Q: The target is the bacterial ATP synthase epsilon chain: MLHFQLVSTKGVKFDDDAYEVLIPTKAGTIALFEDHMPLISAGAPGTISIRKKLGDSDGSMEHFAVSGGVIQVDGKSAKFLSDEVTTSEEVNEQEAEAALARAKELVKNASGQVALHEAKQMLHHSSAQLNVAKFKKRHHR

The starting minibinder is: MRRFSISIDDGRARIRKADGSIELSGRYEDGTLHIVLDESVKDRESLSKAIRLIMDVLEEGEAQGVPFKADDILEKYLSLIQ

Predicted starting complex, target first:
């Protein structure tokens, strides 16, 4: 089992053993299991998904929207440090839809590469929050 | 346009975000940059900025094949959010 810690500036959001942790990166989603090689890398805005036990269905996975962060993998432990993590208990679908609409407008109206980059980060983050809201409706946690 | 700069003097590193909003300390030893959260990171706002700067540094390092390490990040992070 991999011991995984998901930490935001507002507190620890997950601190338990996991069989599999899916983490978004710029190059795609990575899967962490026990014995993953040591790694320190940047995580992208998106959804972190956690399978606690071998054989658990995809529908039973826990999902967290993150604004990006730092991934540290060291031996049998992994950590994701983020400035914003939204749990299924914290998410509000209407607010996530509104944030997504605002992010889409910012991408459309961005002037310059810095503003566009920031708008796209907000887009990915708000899209992850909406996905977590939809997962909450299918699975109580 | 650079998102951050790194200056190294006598093994001491300073990592500065381009807009001046945050600066981190580090050490440069044997081709590896060690990023440290020191006393300049003392509240939730500065911690958030520090994490974002570390992300930018890691992305650049991966693109250029430069090894980075981040010592004691989790313990400092946890102490600030308690």
């Amino acid at each position: 089992m991999l011991h995984f810690q998901l930490v935001s500036t507002k507190g620890v959001k997950f601190d338990d053993d996991a069989y599999e942790v899916l983490i978004p990166t710029k190059a795609g989603t990575i899967a962490l299991f026990e014995d993953h090689m040591p790694l320190i890398s940047a995580g992208a805005p998106g959804t972190i998904s956690i399978r606690k036990k071998l054989g658990d269905s995809d529908g039973s996975m826990e999902h967290f929207a993150v604004s990006g962060g730092v991934i540290q993998v060291d031996g049998k432990s992994a950590k994701f440090l983020s400035d914003e993590v939204t749990t299924s208990e914290e998410v509000n679908e209407q607010e996530a839809e509104a944030a997504l609409a605002r992010a889409k407008e910012l991408v459309k109206n961005a002037s310059g590469q810095v503003a566009l980059h920031e708008a796209k980060q907000m887009l990915h983050h708000s899209s992850a929050q909406l996905n977590v809201a939809k997962f909450k409706k299918r699975h109580h946690r | 346009m650079r998102r951050f700069s790194i200056s190294i003097d006598d093994g001491r590193a300073r990592i500065r975000k381009a807009d001046g909003s945050i600066e981190l300390s580090g050490r440069y030893e044997d081709g590896t940059l060690h990023i440290v959260l020191d006393e300049s990171v003392k509240d939730r706002e500065s911690l958030s900025k520090a994490i974002r700067l570390i992300m930018d540094v890691l992305e650049e390092g991966e693109a250029q094949g430069v090894p980075f390490k981040a010592d004691d990040i989790l313990e400092k992070y946890l102490s600030l959010i308690q």

A: All structures and binding outcomes here are computed predictions, not measurements.

Q: What's Arg52Tyr + Met55Phe in the binder likely to do to binding?

A: Likely diminish it greatly, so the start remains the working design. In helix 1, Arg52 forms a salt bridge with target Asp83, and Met55 lies against target Gly68 and Gly69. The variant has no reliable placement; lost charge or aromatic bulk could be responsible.

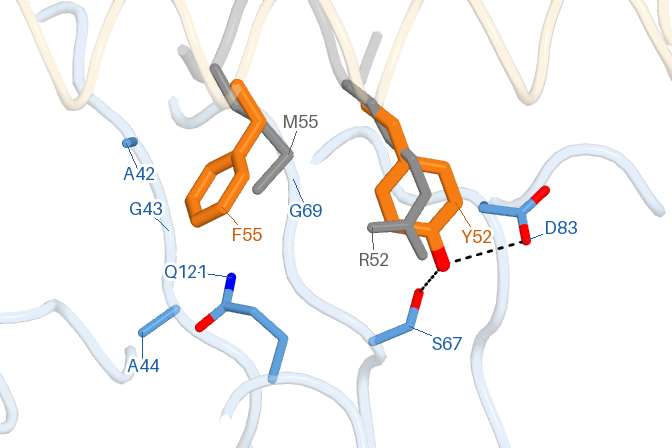
Arg52Tyr + Met55Phe near target Gly69 and Asp83, with old side chains gray, new ones orange and target residues blue. Dashes in these pictures mark polar contacts in a single prediction; only those that persist from model to model count as bonds in the text.

Q: I need a binder at least as good as the working design. Does Ile54Thr + Leu74Phe clear that bar?

A: It's predicted only to match it, and isn't kept. Thr54 still touches target Val70, while Phe74 in helix 2 retains target Lys79 and adds target Gln5 and Val7. Binder Ile51 loses target Val70, perhaps offsetting that gain.

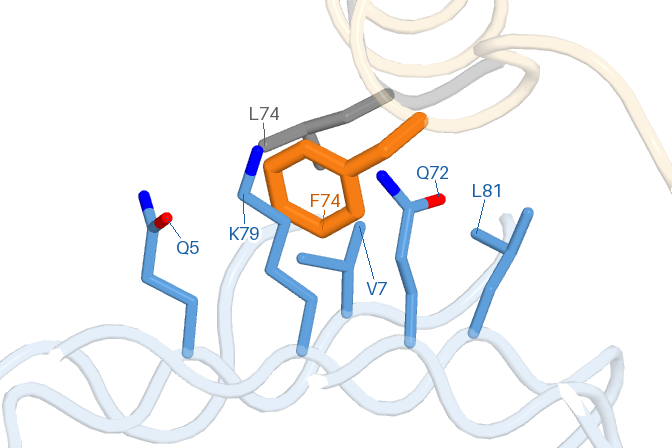
Leu74Phe near target Gln5, Val7 and Lys79.

Q: Does Glu59Met + Glu62Met damage binding?

A: It does; predicted binding suffers badly, and the pair is dropped. In helix 1, Glu59 rests on target Ala42 and Glu62 hydrogen-bonds to target Ser41. No dependable complex emerges, possibly because methionine cannot replace that bond.

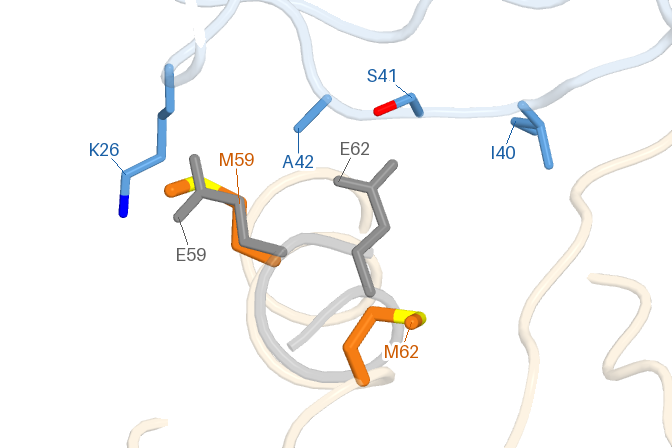
Glu59Met + Glu62Met near target Ser41 and Ala42.

Q: Does the Leu58Glu + Ile81Val variant lose affinity?

A: Yes, much predicted affinity is lost, so it's discarded. Leu58 in helix 1 nestles against target Ile40, Ser41, Ala42 and Val70; Ile81 in helix 2 covers target Val7 to Thr9 and Gly11. The variant's placement is uncertain. Burying a charge is probably costly, though the shorter valine may contribute.

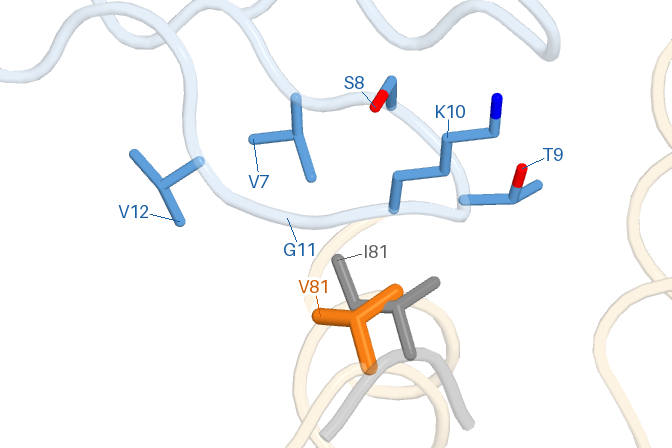
Ile81Val near target Val7, Thr9 and Gly11.

Q: Assume Arg44Gln + Arg52Lys is introduced. Is binding predicted to drop?

A: No, it's predicted to stay level, and the working design stands. Gln44 in helix 1 preserves the hydrogen bond to target Thr9's backbone, and Lys52 the salt bridge to target Asp83, so neither job appears to require arginine.

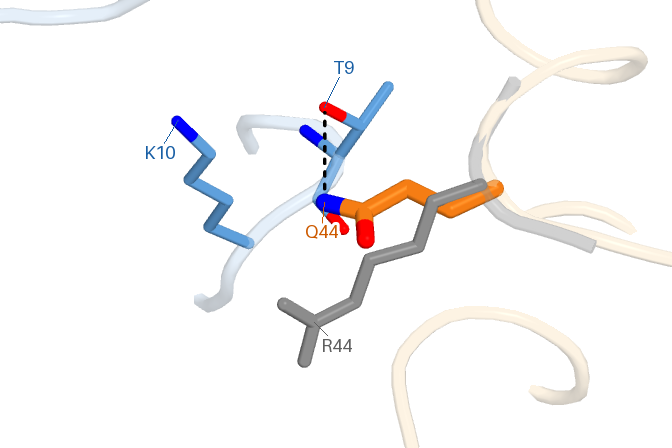
Arg44Gln near target Thr9 and Lys10.

Q: What's Arg44Asp + Met55Gln likely to do to binding?

A: Likely little, so the pair isn't adopted. Asp44 gives up the bond to target Thr9. Gln55 stays against target Gly68 and Gly69 and hydrogen-bonds to the backbone of target Gly43 and Gly69. Amid other shifts along helix 1, gain and loss may cancel.

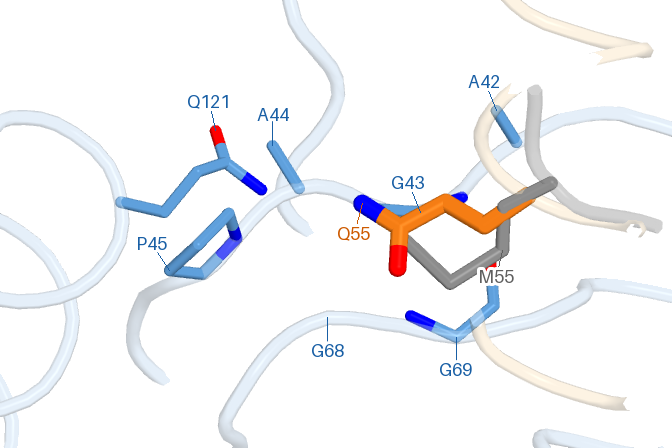
Met55Gln near target Gly43, Gly68 and Gly69.

Q: Does Ala70Tyr + Tyr77Trp at least equal the working design?

A: Yes, it's predicted to match it, without replacing it. Tyr70 trades a backbone bond to target Gln72 for contact with target Ile40 and Val70. Trp77 in helix 2 touches target Leu81 and Ser82 but loses tyrosine's hydrogen bonds to the target backbone at Thr9 and Ser82. New packing may compensate.

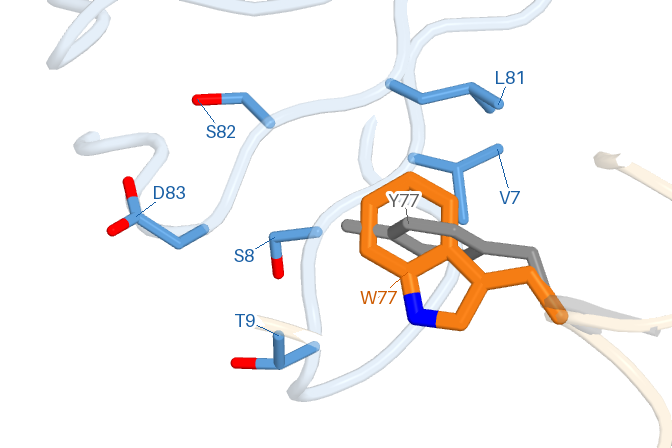
Tyr77Trp near target Thr9, Leu81 and Ser82.

Q: Does Met1Pro + Met55Gln harm binding?

A: It doesn't; predicted binding improves, and this becomes the working design. Gln55 again bonds to target Gly43 and Gly69, now with binder Arg44 retained. Its amide plausibly suits the backbone that glycines leave accessible. Pro1 grazes target Val114, whereas Met1 has no steady contact. Neither substitution is tested alone.

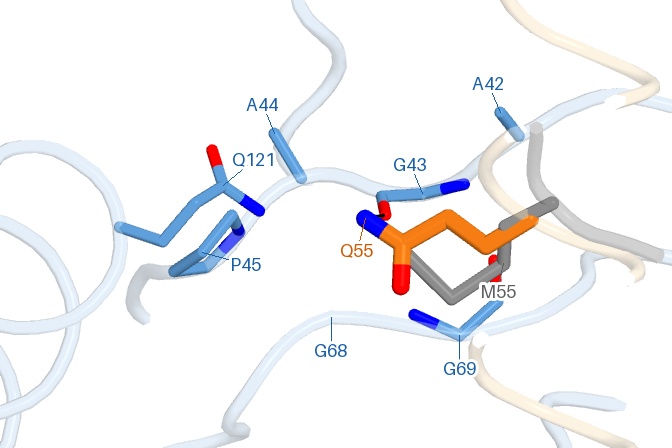
Met55Gln near target Gly43 and Gly69.

Q: Does Gln55Met + Ile73Asp lose affinity?

A: Yes, predicted affinity falls, so it's rejected. Met55 forfeits those backbone bonds, and Asp73 in helix 2 loses isoleucine's hydrophobic contact with target Leu81. Binder Leu74 and Tyr77 also shed contacts. Either substitution could be responsible.

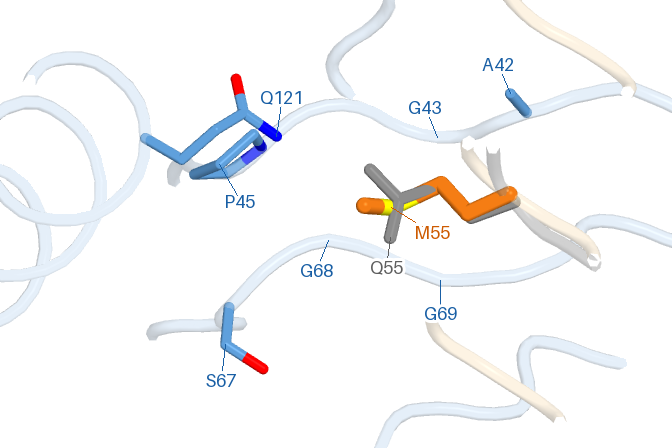
Gln55Met near target Gly43 and Gly69.

Q: With Ile51His + Ile73Ser, is binding predicted to drop?

A: Yes, it's predicted to drop sharply, so both isoleucines stay. They meet target Leu81 from separate helices. The variant finds no convincing position, suggesting that this patch needs nonpolar partners.

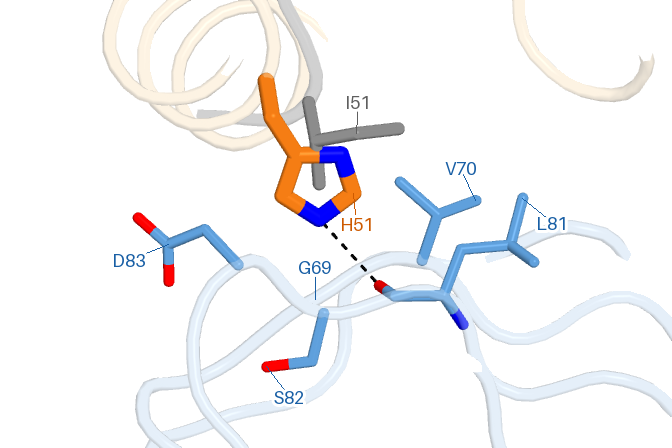
Ile51His near target Val70 and Leu81.

Q: What's Lys42Pro + Ala63Glu likely to do to binding?

A: Likely enhance it, and both enter the working design. Unlike alanine, Glu63 in helix 1 reaches target Lys26, forming a salt bridge. Loop position 42 has no steady contact either way. Binder Lys17 and Asp72 gain bridges to target Glu118 and Lys79 respectively, while binder Ser48 loses its bond to target Asp83. Charge pairing probably helps, though proline may contribute.

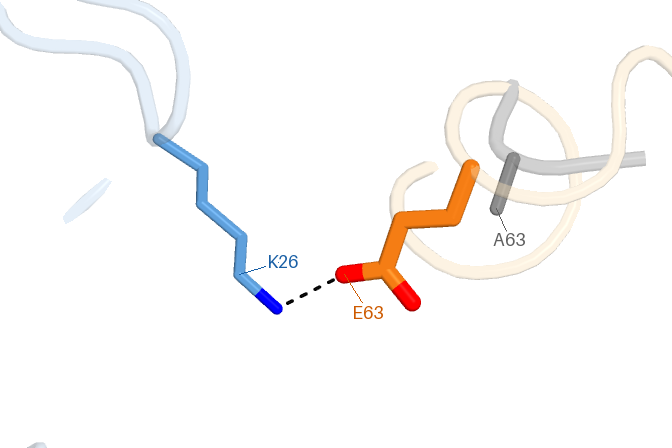
Ala63Glu near target Lys26.

Q: Does Leu58Glu + Tyr77Gln measure up to the working design?

A: No, it's predicted to fall far short, and is dropped. It has no reliable placement. Glutamate again replaces a leucine facing target Ile40 and Val70, and glutamine probably cannot reproduce the ring's packing against target Val7, Ser8 and Leu81.

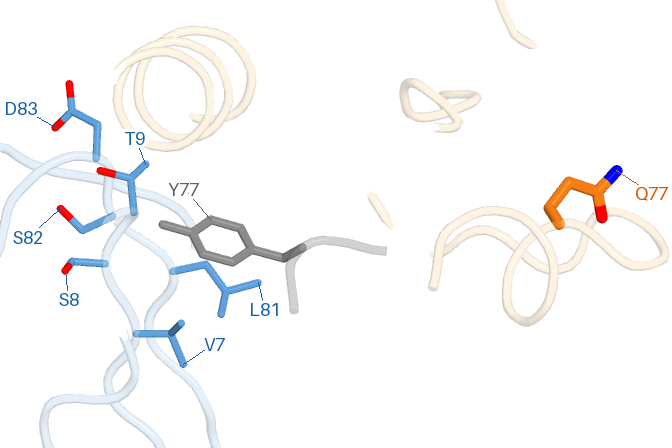
Tyr77Gln, laid onto the earlier design's pose, near target Val7, Thr9 and Leu81.

Q: Does Asp72Val + Tyr77Ala damage binding?

A: It does; predicted binding suffers, and neither is kept. Loop residue Val72 touches target Gln72 but loses the bridge to target Lys79, and Ala77 loses all of tyrosine's contacts. Other bonds go too, including binder Asp71's backbone bond to target Gln72.

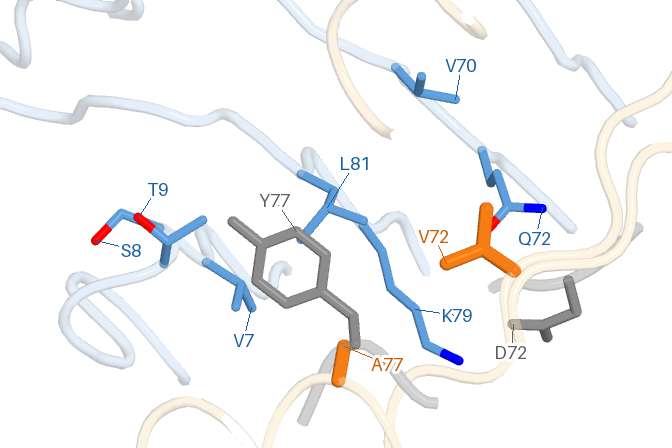
Asp72Val + Tyr77Ala near target Val7, Gln72 and Lys79.

Q: Does Asp72Val + Glu75Asp lose affinity?

A: Yes, the predicted loss is large, so it's discarded. Val72 exchanges the salt bridge for contact with target Gln72 and Leu81, while binder Asp71 and Ile73 lose contacts. Position 75 in helix 2 has no steady contact either way. The contacts don't explain why this round fares worse than the previous one.

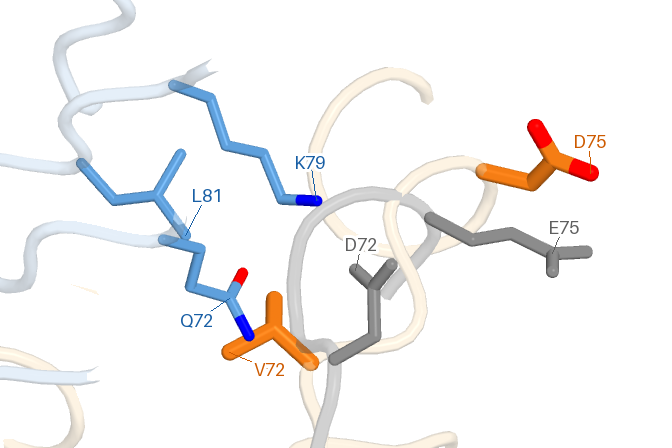
Asp72Val + Glu75Asp near target Gln72, Lys79 and Leu81.

Q: Assume Ser25Pro + Leu37Phe is introduced. Is binding predicted to drop?

A: Yes, it's predicted to drop, and the working design stands. Neither position steadily touches the target before or after. Proline in strand 3 or extra bulk in loop position 37 might disturb the fold; elsewhere, binder Lys17 loses target Glu118, though other contacts appear.

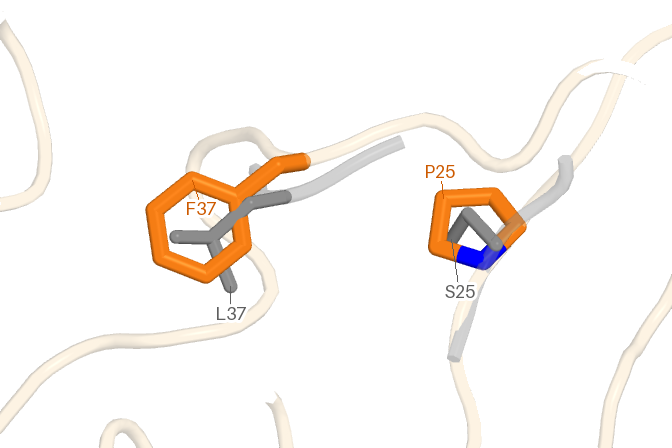
Ser25Pro + Leu37Phe, with no target residue close enough to draw.

Q: What's Asp71Asn + Asp72Val likely to do to binding?

A: Likely diminish it greatly, so both aspartates stay. The loop loses its backbone bond to target Gln72 and its bridge to target Lys79. Asparagine has the same backbone atoms, so the loop may have shifted.

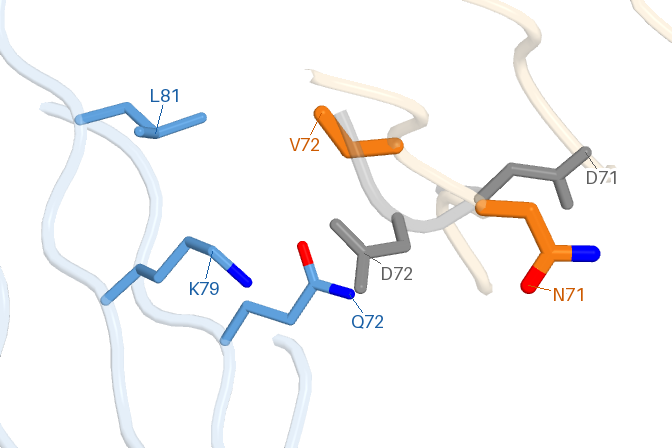
Asp71Asn + Asp72Val near target Gln72 and Lys79.

Q: Is Asp72Val + Ile73Asn at least as good as the working design?

A: No, it's predicted to fall far short, and is rejected. Val72 touches target Leu81 instead of pairing with target Lys79. Asn73 loses isoleucine's packing against target Val70 and Leu81 and its backbone bond to target Gln72, again suggesting that a polar side chain fits poorly here.

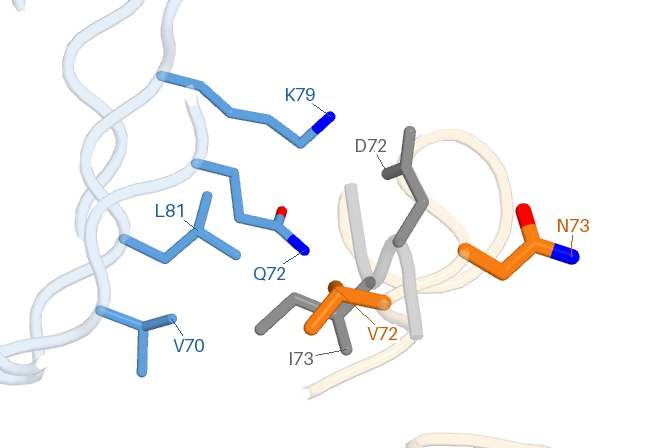
Asp72Val + Ile73Asn near target Val70, Lys79 and Leu81.

Q: Does Ala18Leu + Asp71Asn damage binding?

A: It does; predicted binding suffers severely, so neither is adopted. Asn71 merely brushes target Gln72, losing the backbone bond. Loop position 18 has no steady contact either way, yet bonds to target His117, Glu118 and Thr9 vanish, hinting at a wider shift.

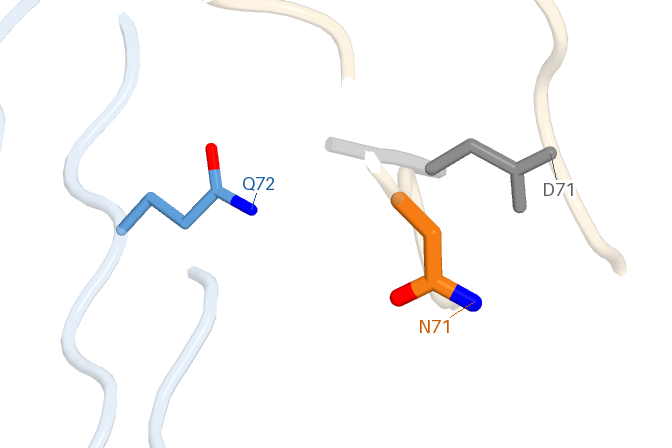
Asp71Asn near target Gln72.

Q: Which design comes out best?

A: The one carrying Met1Pro + Lys42Pro + Met55Gln + Ala63Glu, predicted to bind far better than the start, with a confidently modelled interface: PRRFSISIDDGRARIRKADGSIELSGRYEDGTLHIVLDESVPDRESLSKAIRLIQDVLEEGEEQGVPFKADDILEKYLSLIQ

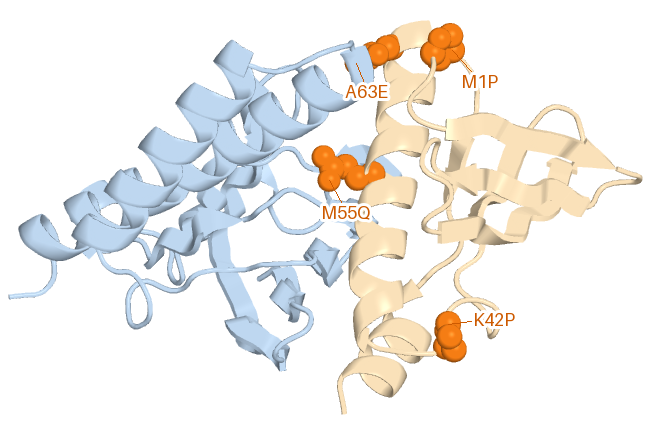
The final complex, with the target pale blue, the binder pale orange and side chains that differ from the start as orange spheres.

Q: What does this target want from a binder?

A: Since substitutions come in pairs, individual roles are inferred. The predictions favor nonpolar side chains at binder positions 51, 58 and 73, covering target Ile40, Val70 and Leu81, and an aromatic ring at binder position 77.

Around that core, they favor hydrogen bonds: binder Gln55 to the backbone of target Gly43 and Gly69, binder Glu62 to target Ser41, arginine or glutamine at binder position 44 to target Thr9, and binder Asp71's backbone to target Gln72. They also favor matched charges, with binder Glu63 and Asp72 facing target Lys26 and Lys79, and arginine or lysine at binder position 52 facing target Asp83.

They disfavor charged or polar replacements at binder positions 51, 58 and 73, aromatics at 52 and 55 together, and removing either aspartate at 71 and 72. Even substitutions away from the interface can weaken predicted binding.